Side-chain substitutions in a nanobody designed against ribosomal protein uL29

Our target was the large ribosomal subunit protein uL29 from the Parcubacteria group.

Target sequence: MWIRIICIAMKIKELREKTENELKAALKENREKLRQMKFSLAANQLKNSREISKVKKNIAQILTLLQEKIPEGK

Starting nanobody, numbered sequentially along its chain: DVQLVESGGGLVQPGGSLRLSCAASESIDDFYLDAWYRQGPGEQRELVAVIIDDDFTYYADSVKGRFTISRDNAKNMVYLLMSNLRPEDTAVYYCNRDGERPWGQGTQVTVSS

The two are predicted to dock like this:
């Protein structure tokens, strides 16, 4: 059985418009999606593993932008 | 709670190298994301490098080509190998996974002639 998981690469431009709270929510969502995709891959149910790399890139970009939005001293 | 302990900092001359280490107390996790951050004097903390699993790395433009993040899963250790160091790399370096966990004390890297 094949599980179709669609991952949309997030554009940096759209991420910069998000608030700190929205970025934290996006981070949580992408980490959960990565967990689900890795689980499906281990069960040989993920057809296109390139989607995993897109989620990893999203996570890295979100982490970068979060540091830009966090007030000094935090 | 995960406890992350940074080590390996020191005073080096420009062009030198250092390897930073991050020891984690976390035992088991189905998610392998680790990151290094740094904060220079009077500066905002910035992301330096990310490693996810064994096959994805990401670097800030300012360190790309000079720094290498790696992980030893058997020892639960994360490393940052810094080469060709410059004065602007002077900072306290921190390891963290997602920035939401408590920050450790960090390890000071000073690059000065």
């Amino acid at each position: 059985m094949w599980i179709r998981i669609i991952c949309i690469a997030m554009k940096i431009k759209e991420l910069r418009e998000k608030t700190e709270n929205e970025l934290k929510a996006a981070l949580k969502e992408n980490r959960e999606k990565l967990r689900q995709m890795k689980f499906s891959l281990a069960a040989n149910q993920l057809k296109n593993s390139r989607e995993i790399s897109k989620v990893k890139k999203n996570i890295a970009q979100i982490l970068t932008l979060l540091q830009e939005k966090i007030p000094e001293g935090k | 709670d995960v406890q992350l302990v940074e080590s390996g900092g020191g005073l080096v001359q420009p062009g030198g190298s250092l390897r930073l280490s991050c020891a984690a107390s976390e035992s088991i996790d189905d998610f392998y994301l680790d990151a290094w951050y740094r904060q220079g004097p009077g500066e905002q903390r910035e992301l330096v490098a990310v490693i996810i699993d064994d096959d994805f790395t990401y670097y800030a433009d300012s360190v790309k080509g000079r720094f290498t993040i790696s992980r030893d899963n058997a020892k639960n250790m994360v490393y940052l190998l810094m080469s060709n160091l410059r004065p602007e790399d002077t900072a306290v370096y921190y390891c963290n996974r997602d920035g939401e966990r408590p920050w450790g004390q960090g390890t000071q890297v000073t690059v000065s002639s």

None of these binders was made or assayed, so every structure and outcome is a prediction.

1. The first round combined L33I, F56P and D98Q. The binder's Leu33 had grazed target Ile59 and Leu63, Phe56 had rested against target Lys56 and Lys57, and Asp98 had formed a salt bridge with target Arg31. Our calculations indicated that the trio disfavored complex formation, so the starting design remained the running best. The binder shifted, and although Ile33 met target Leu27, Arg31 and Ile59, Pro56 made no lasting contact and Gln98 traded the salt bridge for a hydrogen bond. Binder Gln44 also lost its hydrogen bonds to the target backbone, and Asp53 its bridge to target Lys56. No single substitution could be blamed.

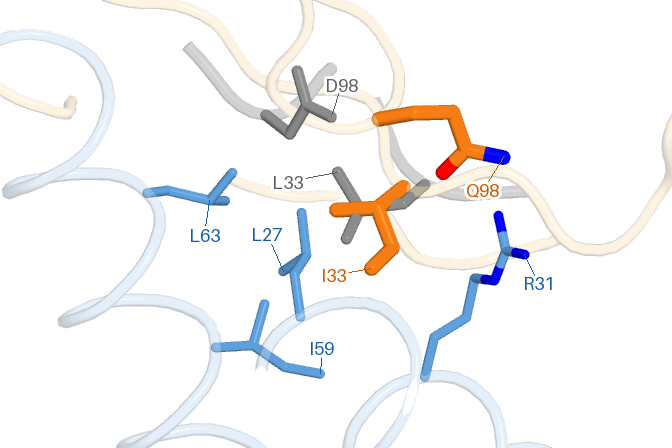
L33I and D98Q near target Leu27, Arg31, Ile59 and Leu63, overlaid in the new pose, with old side chains gray, new ones orange and target residues blue. Throughout, dashed lines are the polar contacts of just the one model drawn; some don't hold up in repeat predictions, and the text doesn't count them.

2. Y32S replaced a CDR1 tyrosine that had no persistent contact with the target. The prediction was that the binder might well bind far less avidly. It could not be placed reliably, a result the contacts did not explain; perhaps the ring had supported the loop's shape.

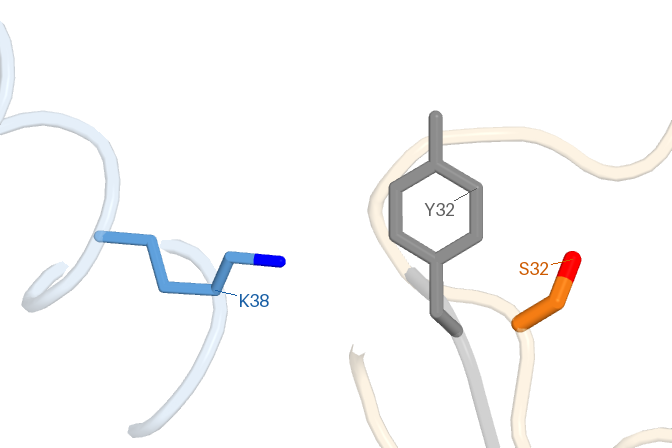
Y32S, shown with target Lys38.

3. L33R put a long, charged side chain where leucine had brushed target Ile59 and Leu63. We computed much weaker binding, with no dependable arrangement of the complex. A positive charge probably sat poorly beside those hydrophobic residues and the target's Arg31.

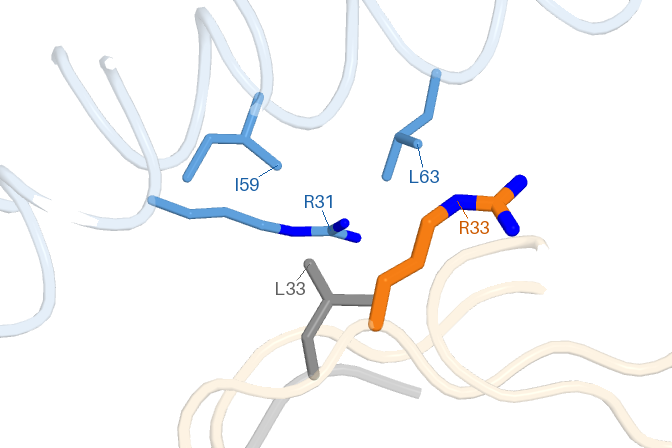
L33R near target Arg31, Ile59 and Leu63.

4. D53S, F56Y and D98G came together. Asp53 had bridged to target Lys38 and Lys56, Phe56 had lain against target Lys56 and Lys57, and Asp98 had paired with target Arg31. Our calculations indicated that the set strongly disfavored complex formation. No convincing pose emerged. Removing acids from a basic surface was a plausible cause, though the effects could not be separated.

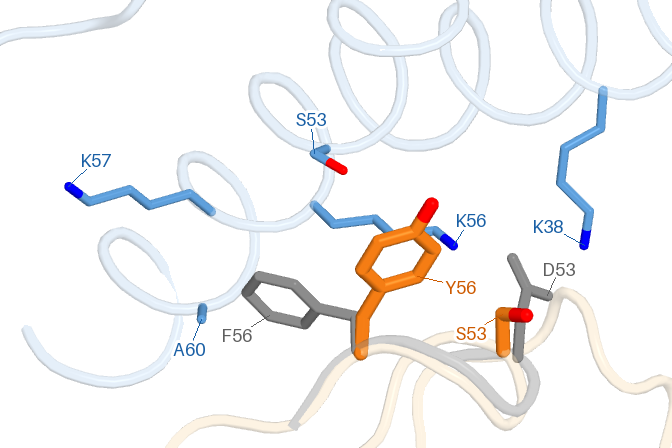
F56Y and D53S overlaid on the earlier pose, near target Lys38, Lys56 and Lys57.

5. E100L changed a CDR3 glutamate that had only skimmed target Lys24. With it, the modelling suggested, the binder might well bind more avidly, and this became the running best. Leu100 settled against target Lys24 and Leu66, while binder Leu33 gained packing with target Arg31 and Ile59. Leucine likely suited the nonpolar surface formed by Leu66 and the lysine's hydrocarbon stem.

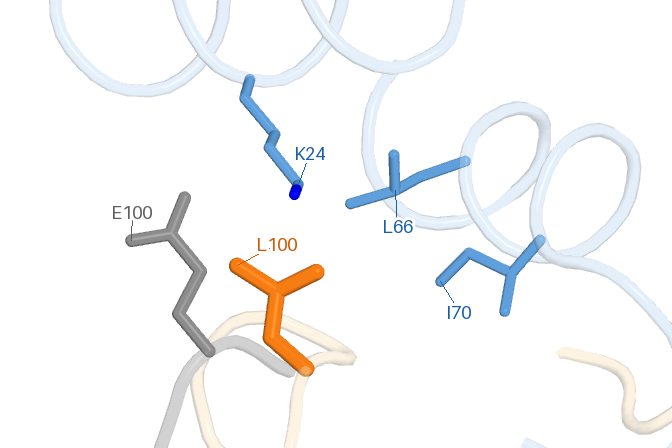
E100L near target Lys24, Leu66 and Ile70.

6. D29E lengthened a CDR1 acid that formed a salt bridge with target Arg31. Computed binding was essentially unaltered, and we kept Asp29. Glutamate made the same bridge, suggesting that either length could reach the flexible arginine.

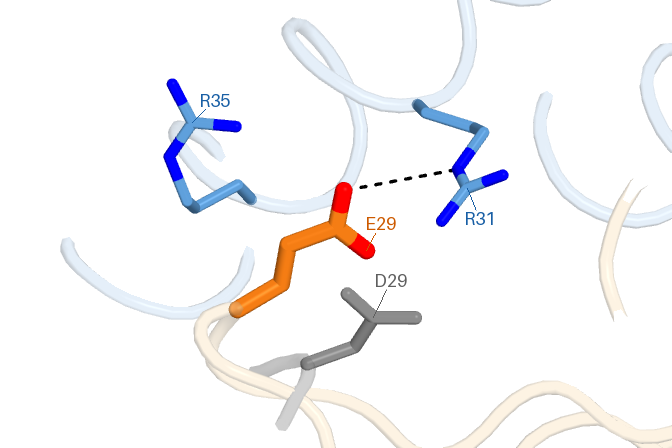
D29E overlaid in the new pose, with target Arg31 and Arg35.

7. D30G removed the side chain from a residue linked to target Lys38 by a backbone hydrogen bond. Our calculations indicated that this was about neutral toward complex formation, and it was not retained. Gly30 only grazed that lysine, and binder Leu33 lost its packing with target Arg31, but binder Asp29 now leaned on target Arg35, possibly compensating.

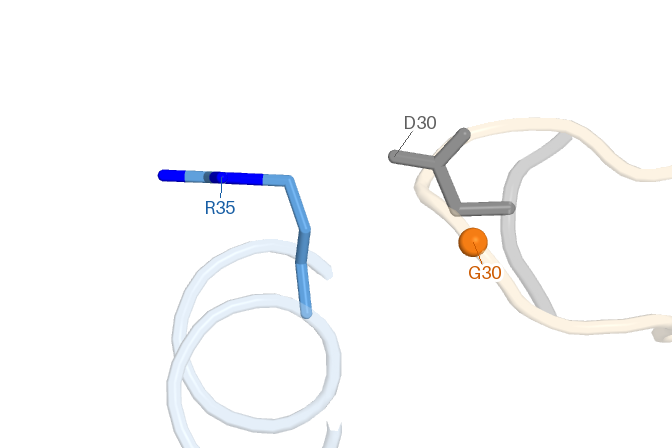
D30G beside target Arg35.

8. D53G altered only the CDR2 aspartate that bridged to target Lys38 and Lys56. This binder was expected to bind far less avidly, and its position on the target became uncertain. The charge pairing was probably central, although glycine might also have loosened the loop.

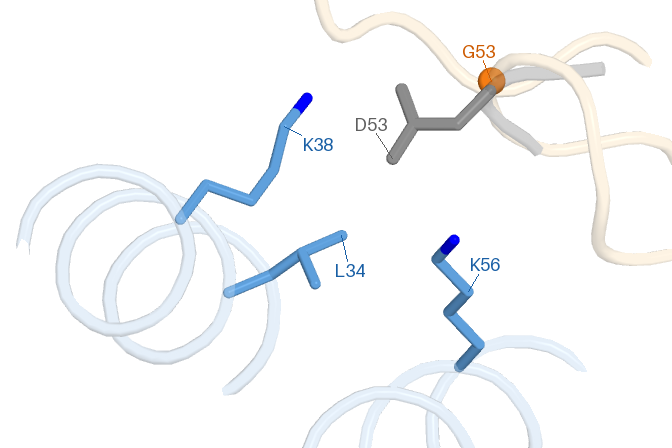
D53G overlaid on the earlier pose, near target Leu34, Lys38 and Lys56.

9. This round joined I52D, D53N and L100Y. Ile52 had contacted target Lys56 and Ile59, Asp53 had paired with target Lys38 and Lys56, and Leu100 had touched target Lys24 and Leu66. Much weaker binding was computed, with no trustworthy placement. An acid next door apparently could not replace Asp53, but the loss of isoleucine or the bulk of tyrosine could also have been responsible.

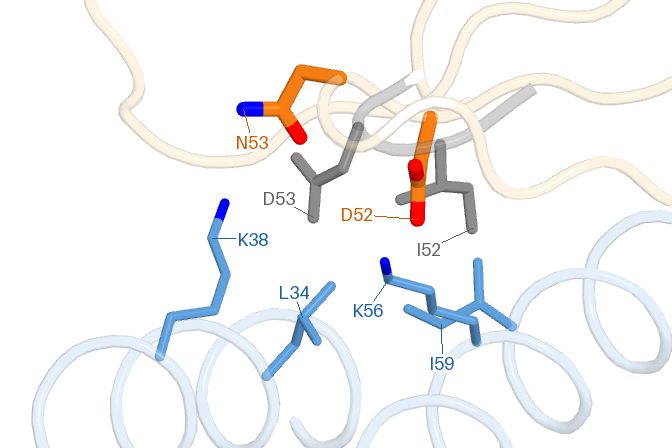
I52D and D53N overlaid on the earlier pose, near target Lys38, Lys56 and Ile59.

10. F56W enlarged the ring lying against target Lys56 and Lys57. Our calculations indicated that it disfavored complex formation, so phenylalanine stayed. Trp56 kept those partners and added target Ala60, so the contacts did not account for the decline.

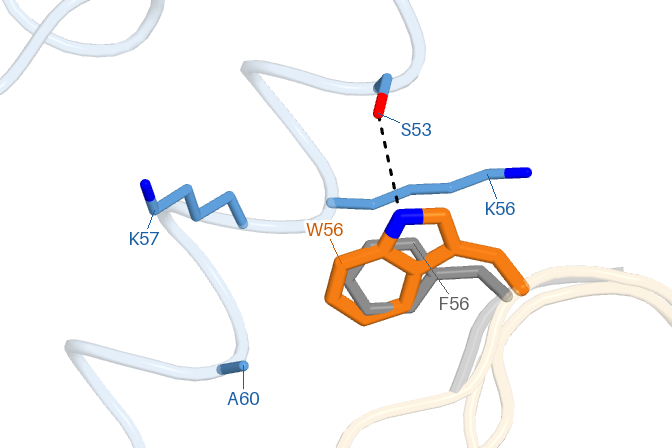
F56W near target Ser53, Lys56, Lys57 and Ala60.

11. D29S put a small neutral residue in place of the acid paired with target Arg31. By our prediction, the binder might well bind much as before, and the running best stood. Ser29 had no stable contact, implying that this bridge was dispensable, as salt bridges competing with water often are.

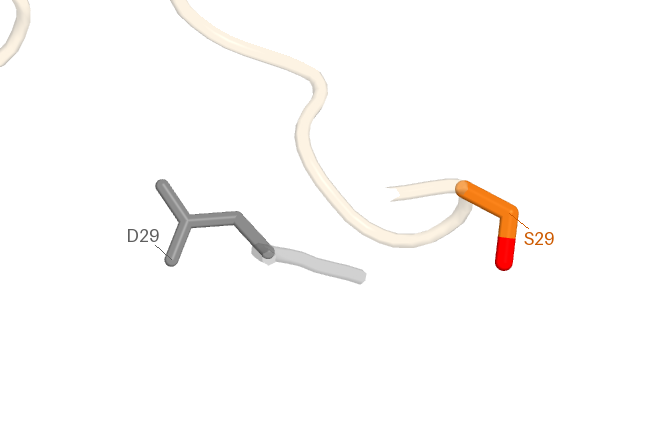
D29S overlaid in the new pose, with no target residue near enough to draw.

12. F56L exchanged the ring against target Lys56 and Lys57 for a branched aliphatic group. We computed far weaker binding, and no reliable pose. Together with the tryptophan result, this suggested that the lysine stems preferred a flat ring of phenylalanine's size.

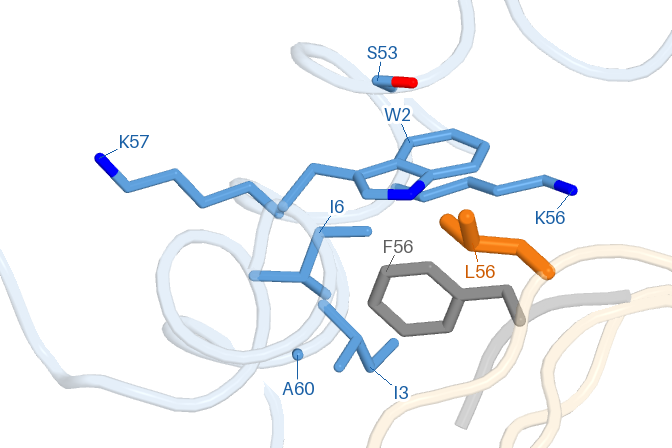
F56L among target residues including Lys56, Lys57 and Ala60.

13. F31L made the same exchange in CDR1, where Phe31 had contacted target Arg31, Leu34 and Lys38. Our calculations indicated that it favored complex formation, and it joined E100L in the running best. Leu31 nestled against target Arg31, Leu34 and Arg35, although binder Leu33 lost its packing with Arg31. The smaller side chain may have fitted this stretch of helix more comfortably.

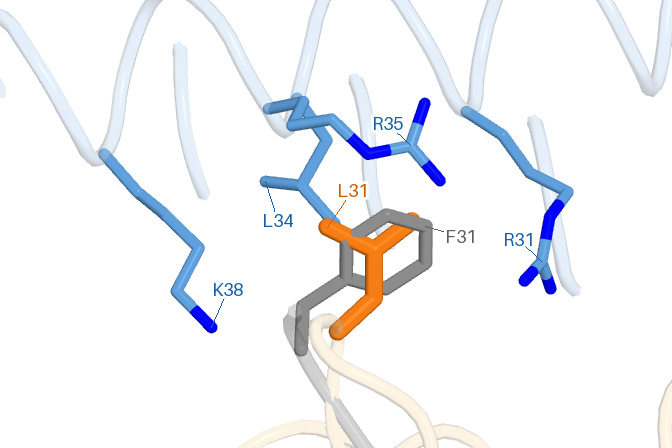
F31L near target Arg31, Leu34, Arg35 and Lys38.

14. Y58F took the hydroxyl from a ring resting on target Ala60. The binder was expected to bind about as avidly as before, and we kept tyrosine. Phe58 covered the same alanine, so the hydroxyl seemed to add little.

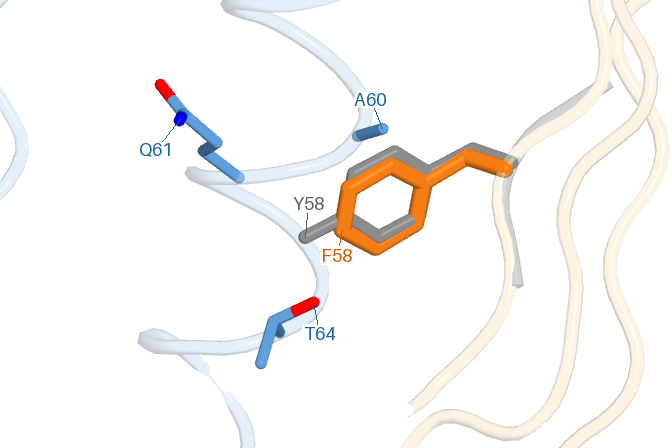
Y58F near target Ala60, Gln61 and Thr64.

15. D30N neutralized an aspartate that by now lay against target Arg35 and formed a salt bridge with it. Computed binding was practically unchanged, and the running best stood. Asn30 instead had a backbone hydrogen bond to target Lys38. As with glycine earlier, the charge appeared unnecessary here.

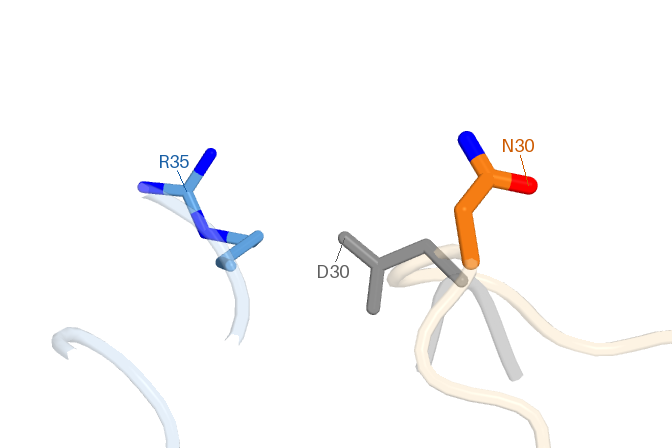
D30N beside target Arg35.

16. G99L added a side chain to a CDR3 glycine that had a backbone hydrogen bond to target Gln67. Our calculations indicated that it heavily disfavored complex formation. The binder found no well-defined position, perhaps because there was no room for leucine.

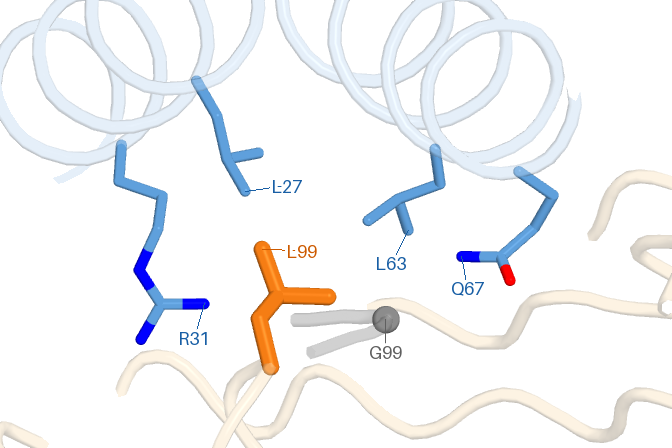
G99L overlaid on the earlier pose, near target Leu27, Arg31, Leu63 and Gln67.

17. G99S placed a smaller side chain at that same link to target Gln67. The modelling suggested that the binder might well bind less avidly, a milder setback than with leucine. Ser99 held no lasting contact, and binder Val50, Leu100 and Trp103 lost their packing with target Leu63, Leu66 and Gln67, respectively. Glycine probably allowed a close approach or backbone shape that neither replacement could match.

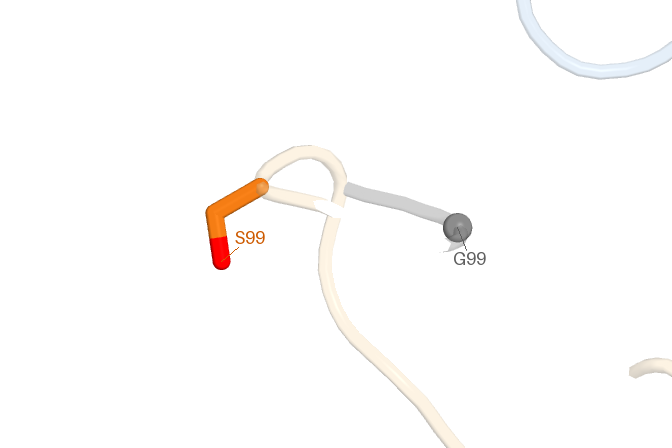
G99S overlaid in the new pose, with no target residue within drawing range.

18. D30N, L33I and D34E changed CDR1 together. Asp30 had paired with target Arg35, Leu33 had touched target Ile59, and Asp34 had lacked a consistent target partner. We computed tighter binding, and all three entered the running best. Ile33 contacted target Arg31 as well as Ile59, backbone hydrogen bonds linked Asn30 to target Lys38 and binder Arg97 to target Arg31, and Glu34 still lacked a partner. Isoleucine's packing may have helped, but only D30N had been tried alone, with a neutral result, so the credit belonged to the combination.

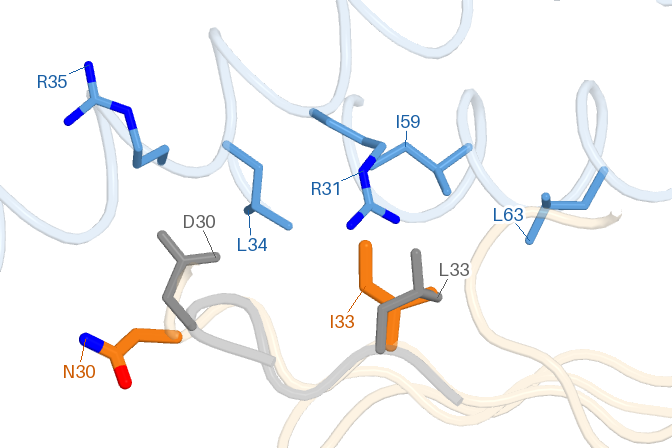
L33I and D30N near target Arg31, Leu34, Arg35, Ile59 and Leu63.

19. V50A trimmed a CDR2 valine seated against target Ala60 and Leu63. The binder was predicted to bind far less avidly, and no credible pose remained. Alanine was likely too short to fill this hydrophobic contact.

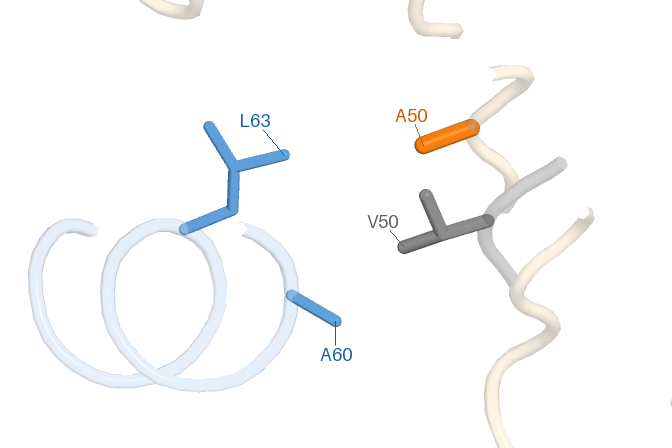
V50A beside target Ala60 and Leu63.

The overall best design came from round 18. It carried D30N, F31L, L33I, D34E and E100L, and was predicted to bind far better than the start, through a confidently modelled interface.

Final sequence: DVQLVESGGGLVQPGGSLRLSCAASESIDNLYIEAWYRQGPGEQRELVAVIIDDDFTYYADSVKGRFTISRDNAKNMVYLLMSNLRPEDTAVYYCNRDGLRPWGQGTQVTVSS

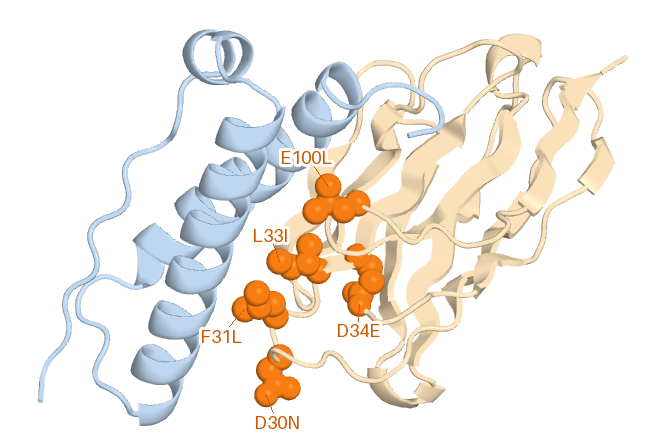
The whole final complex, with the target pale blue, the binder pale orange and side chains that differ from the start as orange spheres.

So what did this target want? The predictions favored well-sized nonpolar side chains along its helices: binder Leu31 against target Arg31, Leu34 and Arg35, Val50 against target Ala60 and Leu63, Phe56 across target Lys56 and Lys57, and Leu100 against target Leu66. They also favored an acid at binder position 53, paired with target Lys38 and Lys56, and glycine at 99, beside target Gln67. Binder Ile33 and Ile52 covered target Ile59, though neither was tested alone. Binder Asp55 and the framework residues Tyr37, Gln44, Leu47 and Trp103 made contacts but were never varied.

Binder positions 29 and 30 did not appear to need their charges, nor 58 its hydroxyl. The predictions argued against removing Asp53, shrinking Val50 or Tyr32, resizing Phe56, placing arginine at 33, or adding a side chain at 99.